The target is a STAS domain-containing protein from Rhodospirillales. The binding site spans the strands near its N-terminus, the neighbouring loops and the edges of nearby helices.

Target sequence: MDYAFTTIEGCDGILLSGRCTYEDGTRFHDMLRDWDFAASPKVPIDLRFVTFIDSAAIGMMFILANRCREAGGHIIASGAAPHILRALRRAALDRYMEFR

Starting nanobody: DVQLVESGGGLVQAGGSLRLSCAASGFTGYVPFEYWGRQAPGKGREWVSGINLVDDATAYASSVKGRFTISRDNAKNTLYLQMNNLKPEDTALYYCVKNVADDEDELLGGGSSDYWGQGTQVTVSS

Co-folded model of the target and the binder:
């Protein structure tokens, strides 16, 4: 998994890329450490470059959503391929973030 | 005999331009996206720019947006990064990454792999 901080529809946001798996814990922690949750109440996430996501990485997405909610914000995830979106919805992640 | 070969790096003064190329050979199968990454000495790797080959959407890290342009020549199977208005902080090893699956069904099953080039050095002097 790789990530970028970018601008999505005029907001500071996060792009995720590649295979998101249990092996990405360190990179995910680095991303959370470097993201300013307090400055960005609306967090757009671009999923157009994600090809696979396992249950551990979905758990990491829950951590991200909870950190955003604790700061008074929310996540808008967009561009997920159909198989990615199905995996996220089966895990009920749509109760913790908006999918577009 | 799958290969990704980057080229076009070099030494350039701040404000200058470079065009990077990533020539791909030996790839068969389904390729949903390609991207450029970079790594400066003593720092973690950074995602720079990508192109989604399904819908031709492009994306850029905020640090390079407006200065860098990703493009692809499908006939040559070559990915490009046009880098304008280069800054000393752009100094890094630039590498391309190609995500490949046997077909779309293998991609859906998580059977894709990332292939990495060796990189081409870009050095921007102040």
């Amino acid at each position: 998994m790789d990530y970028a901080f970018t601008t999505i529809e005029g907001c500071d946001g996060i792009l995720l890329s590649g295979r998101c798996t249990y092996e990405d814990g360190t990179r995910f922690h680095d991303m959370l450490r470097d993201w300013d949750f307090a400055a960005s109440p609306k967090v757009p996430i671009d999923l157009r470059f994600v090809t696979f996501i396992d249950s551990a990485a979905i758990g990491m997405m829950f951590i991200l959503a909870n950190r955003c909610r604790e700061a008074g914000g929310h996540i808008i995830a967009s561009g997920a391929a159909p198989h990615i979106l199905r995996a996220l919805r089966r895990a009920a992640l749509d109760r913790y973030m908006e999918f577009r | 005999d799958v290969q990704l070969v980057e080229s076009g790096g070099g030494l350039v003064q701040a404000g200058g331009s470079l065009r990077l190329s990533c020539a791909a050979s030996g790839f068969t199968g389904y390729v949903p996206f390609e991207y450029w990454g970079r790594q400066a000495p003593g720092k973690g790797r950074e995602w720079v720019s990508g192109i989604n080959l399904v819908d031709d959407a492009t994306a850029y890290a905020s640090s390079v947006k407006g200065r860098f342009t990703i493009s692809r020549d499908n006939a040559k199977n070559t990915l490009y990064l046009q880098m304008n208005n280069l800054k000393p902080e752009d100094t890094a090893l630039y590498y391309c990454v190609k995500n490949v699956a046997d077909d779309e069904d293998e991609l859906l099953g998580g059977g894709s792999s990332d292939y990495w080039g060796q990189g081409t050095q870009v050095t921007v002097s102040s």

Residues are numbered sequentially along each chain, not by an antibody scheme. All structures and outcomes here are computed, and none has been measured. Each candidate mutates the baseline, the best nanobody so far, and is compared with it.

## Candidate 1

In CDR1, Phe33 packs against target Gly18, Phe49 and Thr51, while Gly50 in CDR2 grazes target Phe49. What happens with Phe33Leu and Gly50Glu?

Prediction: The pair is strongly damaging, and no reliable pose emerges. Losing the ring or burying a charge could be responsible.

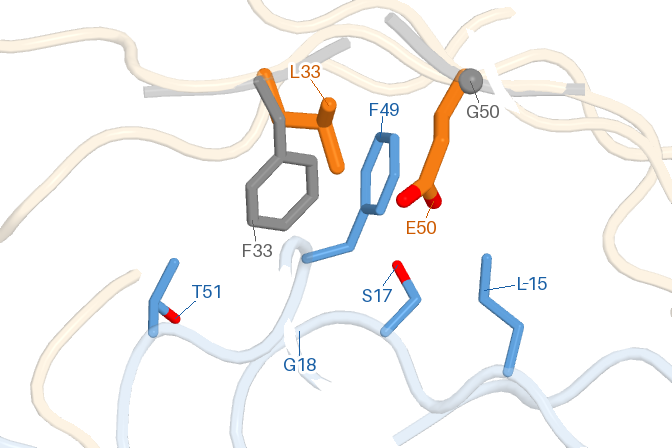
Phe33Leu and Gly50Glu laid onto the baseline pose near target Phe49 and Thr51, with old side chains gray, new ones orange and target residues blue. Only one of the repeated predictions is pictured each time, with dashes for its possible hydrogen bonds; the text counts only contacts that most of the models share.

## Candidate 2

Gly50Val adds a small hydrophobic branch, and Asn99Glu charges a CDR3 residue resting on target Thr51. How does this combination fare?

Prediction: It greatly destabilizes the complex, again leaving the pose uncertain. Position 50 may lack room, though Glu99 could also contribute.

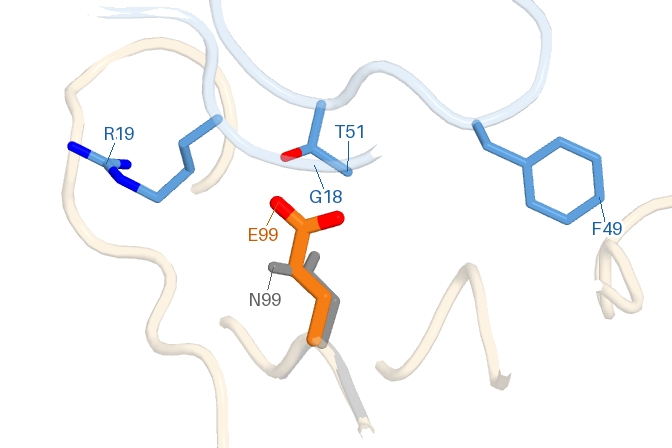
Asn99Glu laid onto the baseline pose near target Arg19 and Thr51.

## Candidate 3

Asn52 in CDR2 hydrogen-bonds to the backbone of target Arg48. What does Asn52Leu do?

Prediction: This mutation is highly advantageous and becomes the baseline. Leu52 packs against target Arg48 and Phe49, and the backbone of binder Thr58 gains a hydrogen bond to Arg48. An aromatic ring and arginine's aliphatic stem probably make good partners for leucine.

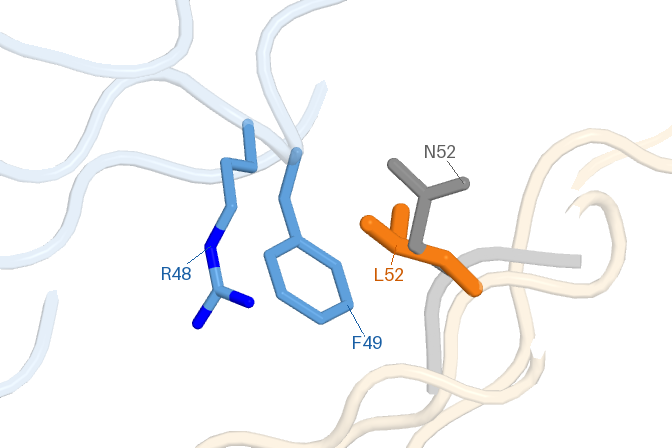
Asn52Leu beside target Arg48 and Phe49.

## Candidate 4

Tyr35 in CDR1 hydrogen-bonds to target Asp2, and Ser112 in CDR3 now only brushes target Arg19 and Thr51. What follows from Tyr35Arg with Ser112Thr?

Prediction: The pair is tolerated, with no clear gain, so the baseline stays. Arg35 forms a salt bridge with Asp2, while Thr112 remains peripheral. Trading one polar interaction for another may yield little.

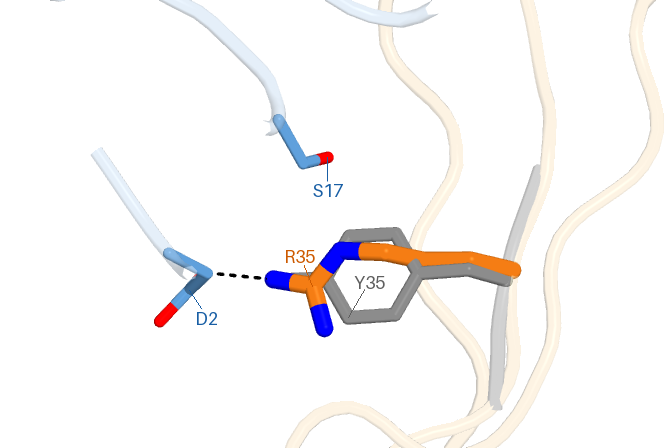
Tyr35Arg near target Asp2 and Ser17.

## Candidate 5

Tyr35Arg again replaces the hydrogen-bonding partner of target Asp2, now alongside Gly109His, at a CDR3 position skimming target Phe52. Does the different companion matter?

Prediction: This pair stabilizes the complex, and both mutations are kept. The salt bridge forms again, His109 makes only marginal contact with Phe52, and binder Asp114 comes near the like-charged Asp2. These contacts do not explain the difference from candidate 4.

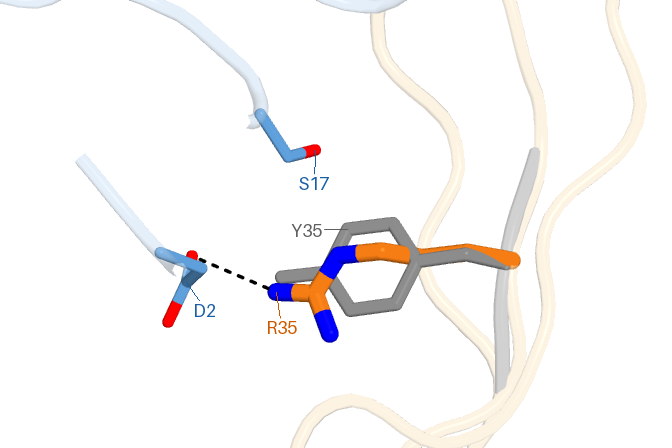
Tyr35Arg with target Asp2 and Ser17.

## Candidate 6

Ala57 in CDR2 lies at the fringe of target Arg48 and Phe49. What is the effect of Ala57Glu?

Prediction: It is tolerated but leaves matters much as they were, and is not kept. Glu57 forms a salt bridge with Arg48, whose benefit may be offset by the cost of stripping water from both charges.

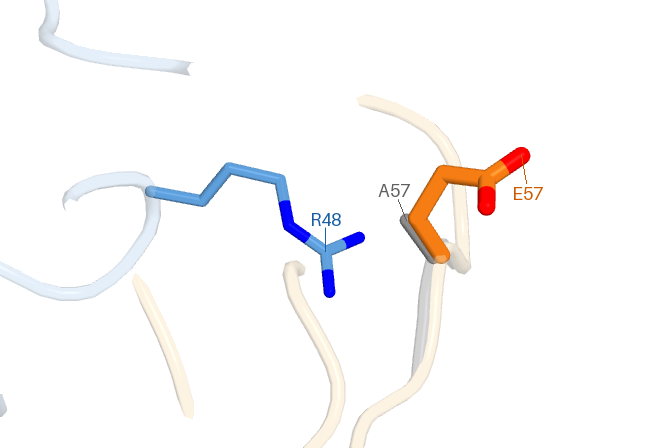
Ala57Glu beside target Arg48.

## Candidate 7

Phe33 lies against target Gly18, Phe49 and Thr51, and Leu107 in CDR3 also leans on Thr51. How do Phe33Tyr and Leu107Tyr compare?

Prediction: Together they are advantageous and form the new baseline. Tyr33 retains Phe49 and Thr51. Tyr107 spans target Thr51 and His83, hydrogen-bonding to the latter through its own backbone. Elsewhere, binder Pro32 loses its packing on Thr51, Leu108 loses His83, and Asp114 no longer sits near Asp2. Tyr107's reach plausibly helps, but neither mutation is tested alone.

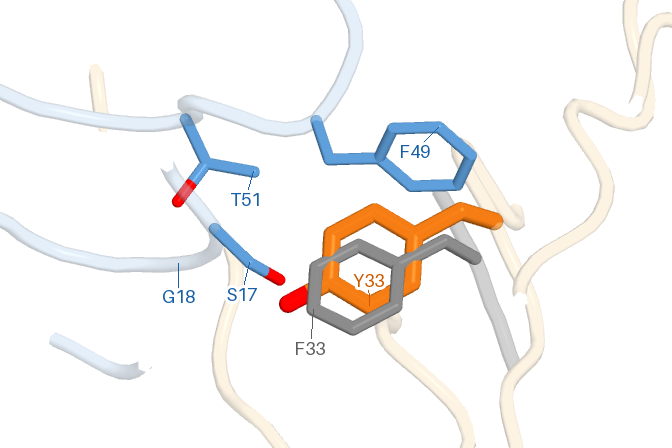
Phe33Tyr among target Ser17, Gly18, Phe49 and Thr51.

## Candidate 8

The backbone of Thr58 hydrogen-bonds to target Arg48, while Asn99 now has little contact with target Thr51. What about Thr58Asp with Asn99Ile?

Prediction: The combination destabilizes the complex and is dropped. Ile99 packs on Thr51, and binder Tyr33 gains hydrogen bonds to target Ser17 and the backbones of Gly18 and Phe49. Asp58, however, loses the bond to Arg48, which may outweigh those gains.

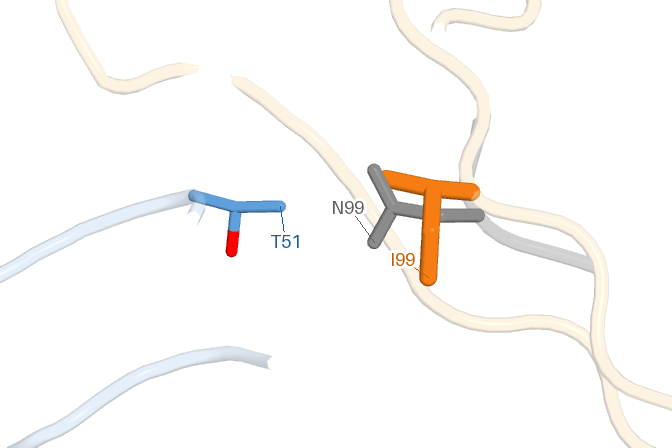
Asn99Ile beside target Thr51.

## Candidate 9

Thr58Val removes a hydroxyl from that same partner of target Arg48, and Tyr107Asp replaces the ring spanning target Thr51 and His83. Where does this lead?

Prediction: The mutations are severely damaging. Asp107 finds a salt bridge with target Arg86 but gives up tyrosine's contacts, and Val58 loses the backbone hydrogen bond. The new charge pair apparently cannot compensate.

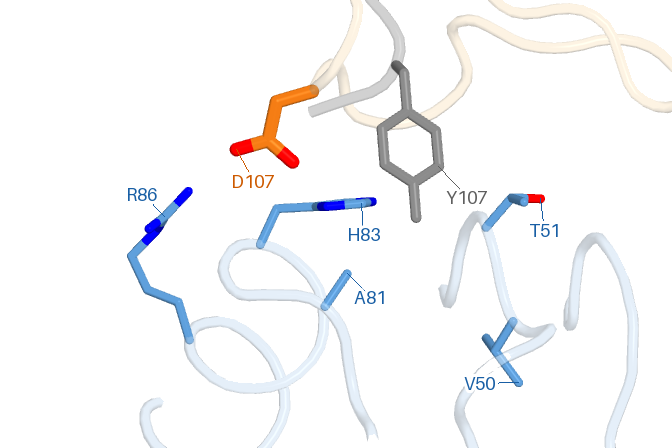
Tyr107Asp near target Thr51, His83 and Arg86.

## Candidate 10

Leu52Ile reshapes the side chain on target Arg48 and Phe49, while Tyr107Leu restores the original residue where tyrosine meets target Thr51 and His83. What results?

Prediction: The pair is damaging. Ile52 keeps the same partners, but Leu107 holds only Thr51, although binder Leu108 regains His83. Losing Tyr107's hold on His83 is a likely cause, and isoleucine's shape may contribute.

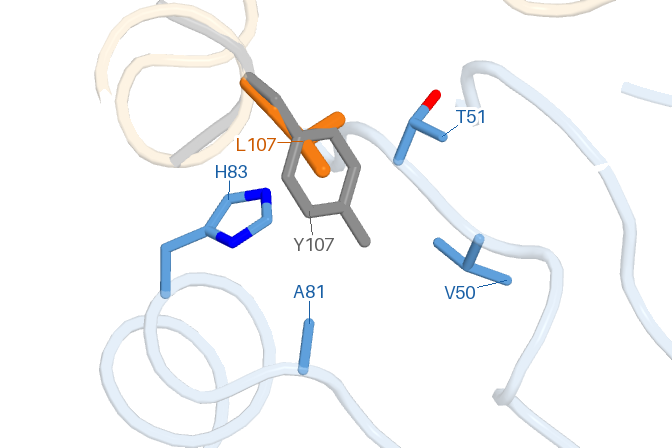
Tyr107Leu near target Thr51 and His83.

## Candidate 11

Arg35Tyr reverts the residue salt-bridged to target Asp2, and Leu52Pro puts a rigid ring where leucine meets target Arg48 and Phe49. How does the complex respond?

Prediction: It is destabilized. Tyr35 hydrogen-bonds to Asp2, Pro52 keeps leucine's partners, and the backbone of binder Ala57 bonds to Arg48. Yet binder Trp47 stops packing on target Ser17, and Tyr107 loses its hydrogen bond to target His83, suggesting a shift across the interface.

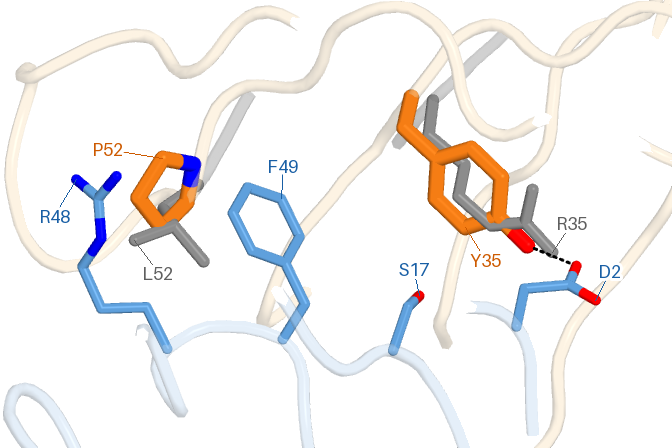
Leu52Pro and Arg35Tyr with target Asp2, Ser17, Arg48 and Phe49.

## Candidate 12

Tyr33 rests on target Phe49 and Thr51. What does Tyr33Arg do on its own?

Prediction: It is highly damaging, and the nanobody docks differently. Arg33 hydrogen-bonds to the backbones of target Arg48 and Gly79 and packs against Ala81. A flexible, charged side chain seems a poor substitute for the ring.

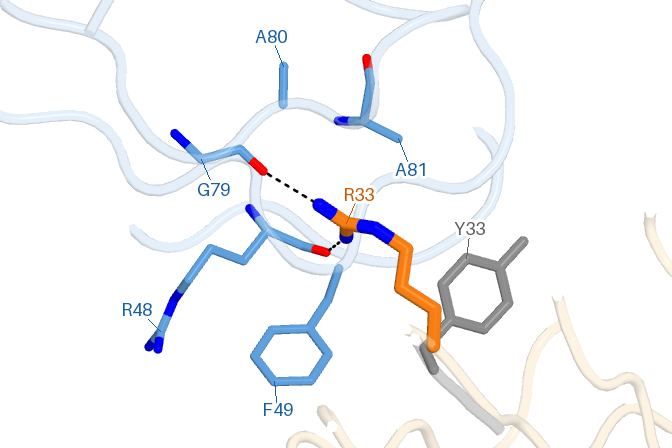
Tyr33Arg near target Arg48, Gly79 and Ala81, with the baseline laid onto the new pose.

## Candidate 13

Gly50 and Ala57 lightly contact target Phe49 and Arg48, respectively. What comes of adding rings through Gly50Phe and Ala57Tyr?

Prediction: The complex is sharply destabilized, with no dependable pose. Crowding at position 50 would fit the earlier results, though Tyr57 cannot be excluded.

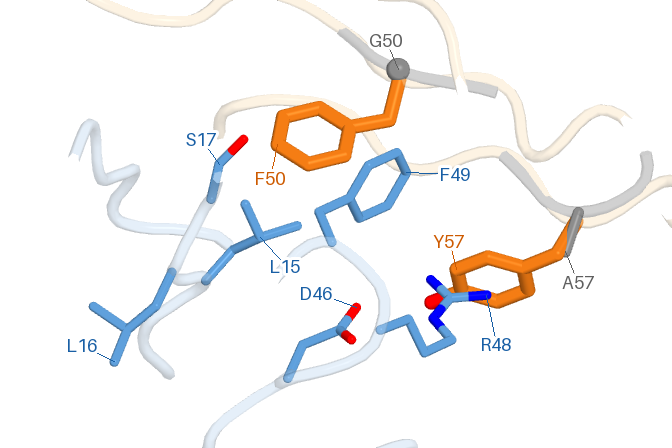
Ala57Tyr and Gly50Phe laid onto the baseline pose near target Leu15, Arg48 and Phe49.

## Candidate 14

Tyr33Arg again replaces the ring on target Phe49 and Thr51, joined by Leu108Trp at the margin of target Pro82 and His83. Does tryptophan change the picture?

Prediction: This pair is also severely damaging, with an altered pose. Trp108 packs against Pro82, while Arg33 makes the same contacts as in candidate 12. Arg33 alone is probably enough to explain the loss.

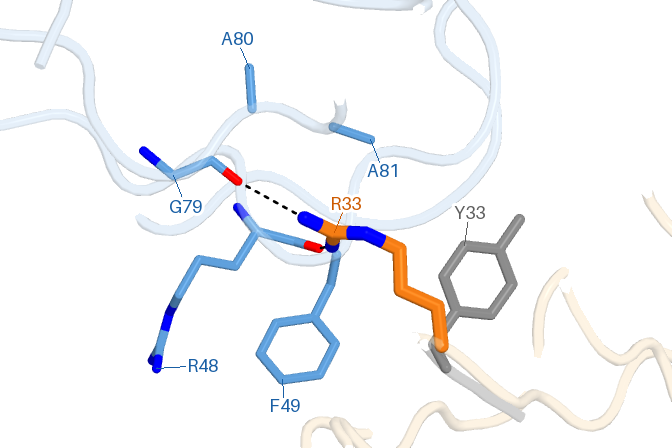
Tyr33Arg near target Arg48, Gly79 and Ala81, with the baseline overlaid on the new pose.

## Candidate 15

Gly50Tyr enlarges the residue grazing target Phe49, and Thr58Asp alters the one whose backbone bonds to target Arg48. How do they fare together?

Prediction: They greatly destabilize the complex, and no trustworthy pose is found. Glutamate, valine, phenylalanine and tyrosine at position 50 all share this result. Each comes with another mutation, but the pattern suggests too little space for a side chain.

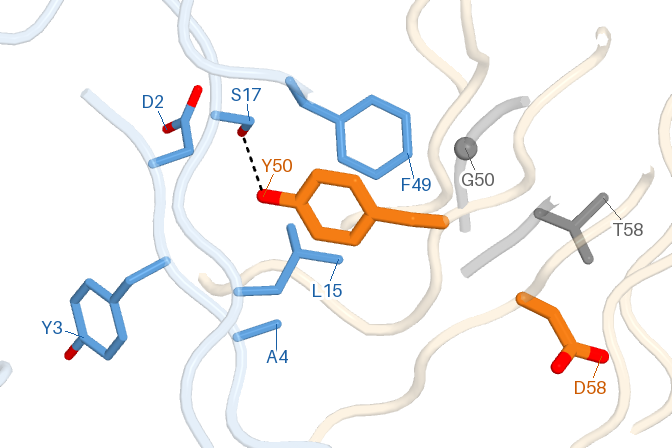
Gly50Tyr and Thr58Asp with target Leu15, Ser17 and Phe49.

## Candidate 16

Glu34 in CDR1 just reaches target Phe49, and Ala59 in CDR2 packs against it. What happens with Glu34Tyr and Ala59Tyr?

Prediction: The pair is strongly damaging and is discarded. Tyr34 stays marginal, while Tyr59 packs on target Leu15, Arg48 and Phe49 and hydrogen-bonds to Arg48. The added contacts do not explain the loss, though strain from the extra bulk might.

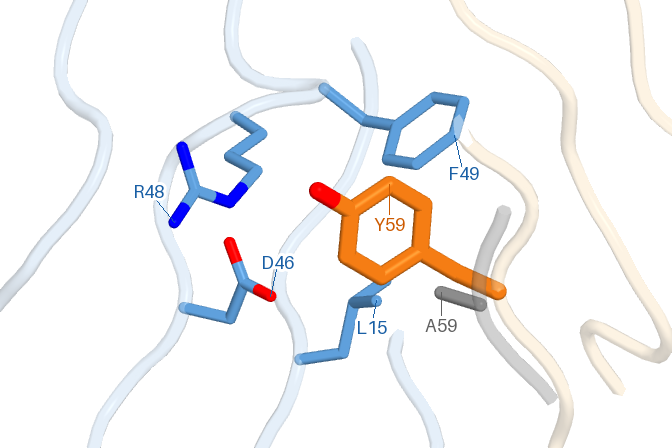
Ala59Tyr among target Leu15, Asp46, Arg48 and Phe49.

## The resulting design

Candidate 7 is the best overall, carrying Phe33Tyr, Tyr35Arg, Asn52Leu, Leu107Tyr and Gly109His. It is predicted to be far more favorable than the start, with a confidently modelled interface.

Final nanobody: DVQLVESGGGLVQAGGSLRLSCAASGFTGYVPYERWGRQAPGKGREWVSGILLVDDATAYASSVKGRFTISRDNAKNTLYLQMNNLKPEDTALYYCVKNVADDEDEYLHGGSSDYWGQGTQVTVSS

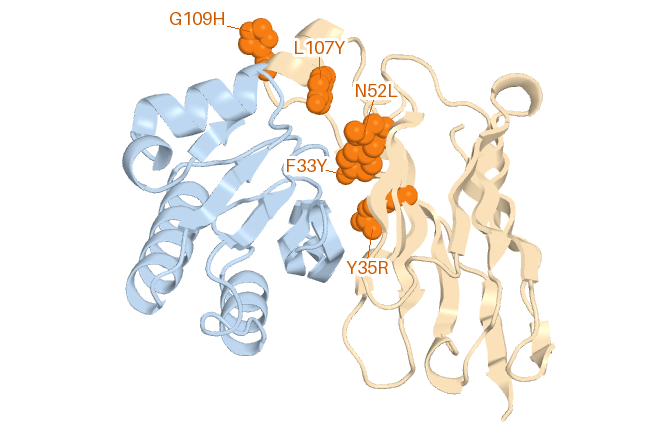
The final complex, with the target pale blue, the binder pale orange and side chains that differ from the start as orange spheres.

## What does this target want?

The predictions favor close, uncharged packing around target Phe49 and Thr51: an aromatic ring at binder position 33, leucine at 52 and tyrosine at 107, reaching across to target His83. Leu52 has the clearest support, since its gain appears in isolation. Gly50 and Ala59 seem best left small, and Thr58 appears to help preserve its backbone bond to target Arg48.

In the final model, binder Arg35 and Arg45 pair with target Asp2. Framework residues Trp47, Tyr60, Ser62 and Lys65 hold the target's strands, while the backbones of binder Gly110 and Ser112 bond to target Arg19. These framework and backbone contacts are not directly tested.

The predictions argue against arginine at binder position 33 and, less directly, against any side chain at 50, aspartate at 107 or added bulk at 34 and 59 together. An extra salt bridge or hydrogen bond does not by itself promise better predicted binding, especially when it comes at the expense of existing packing.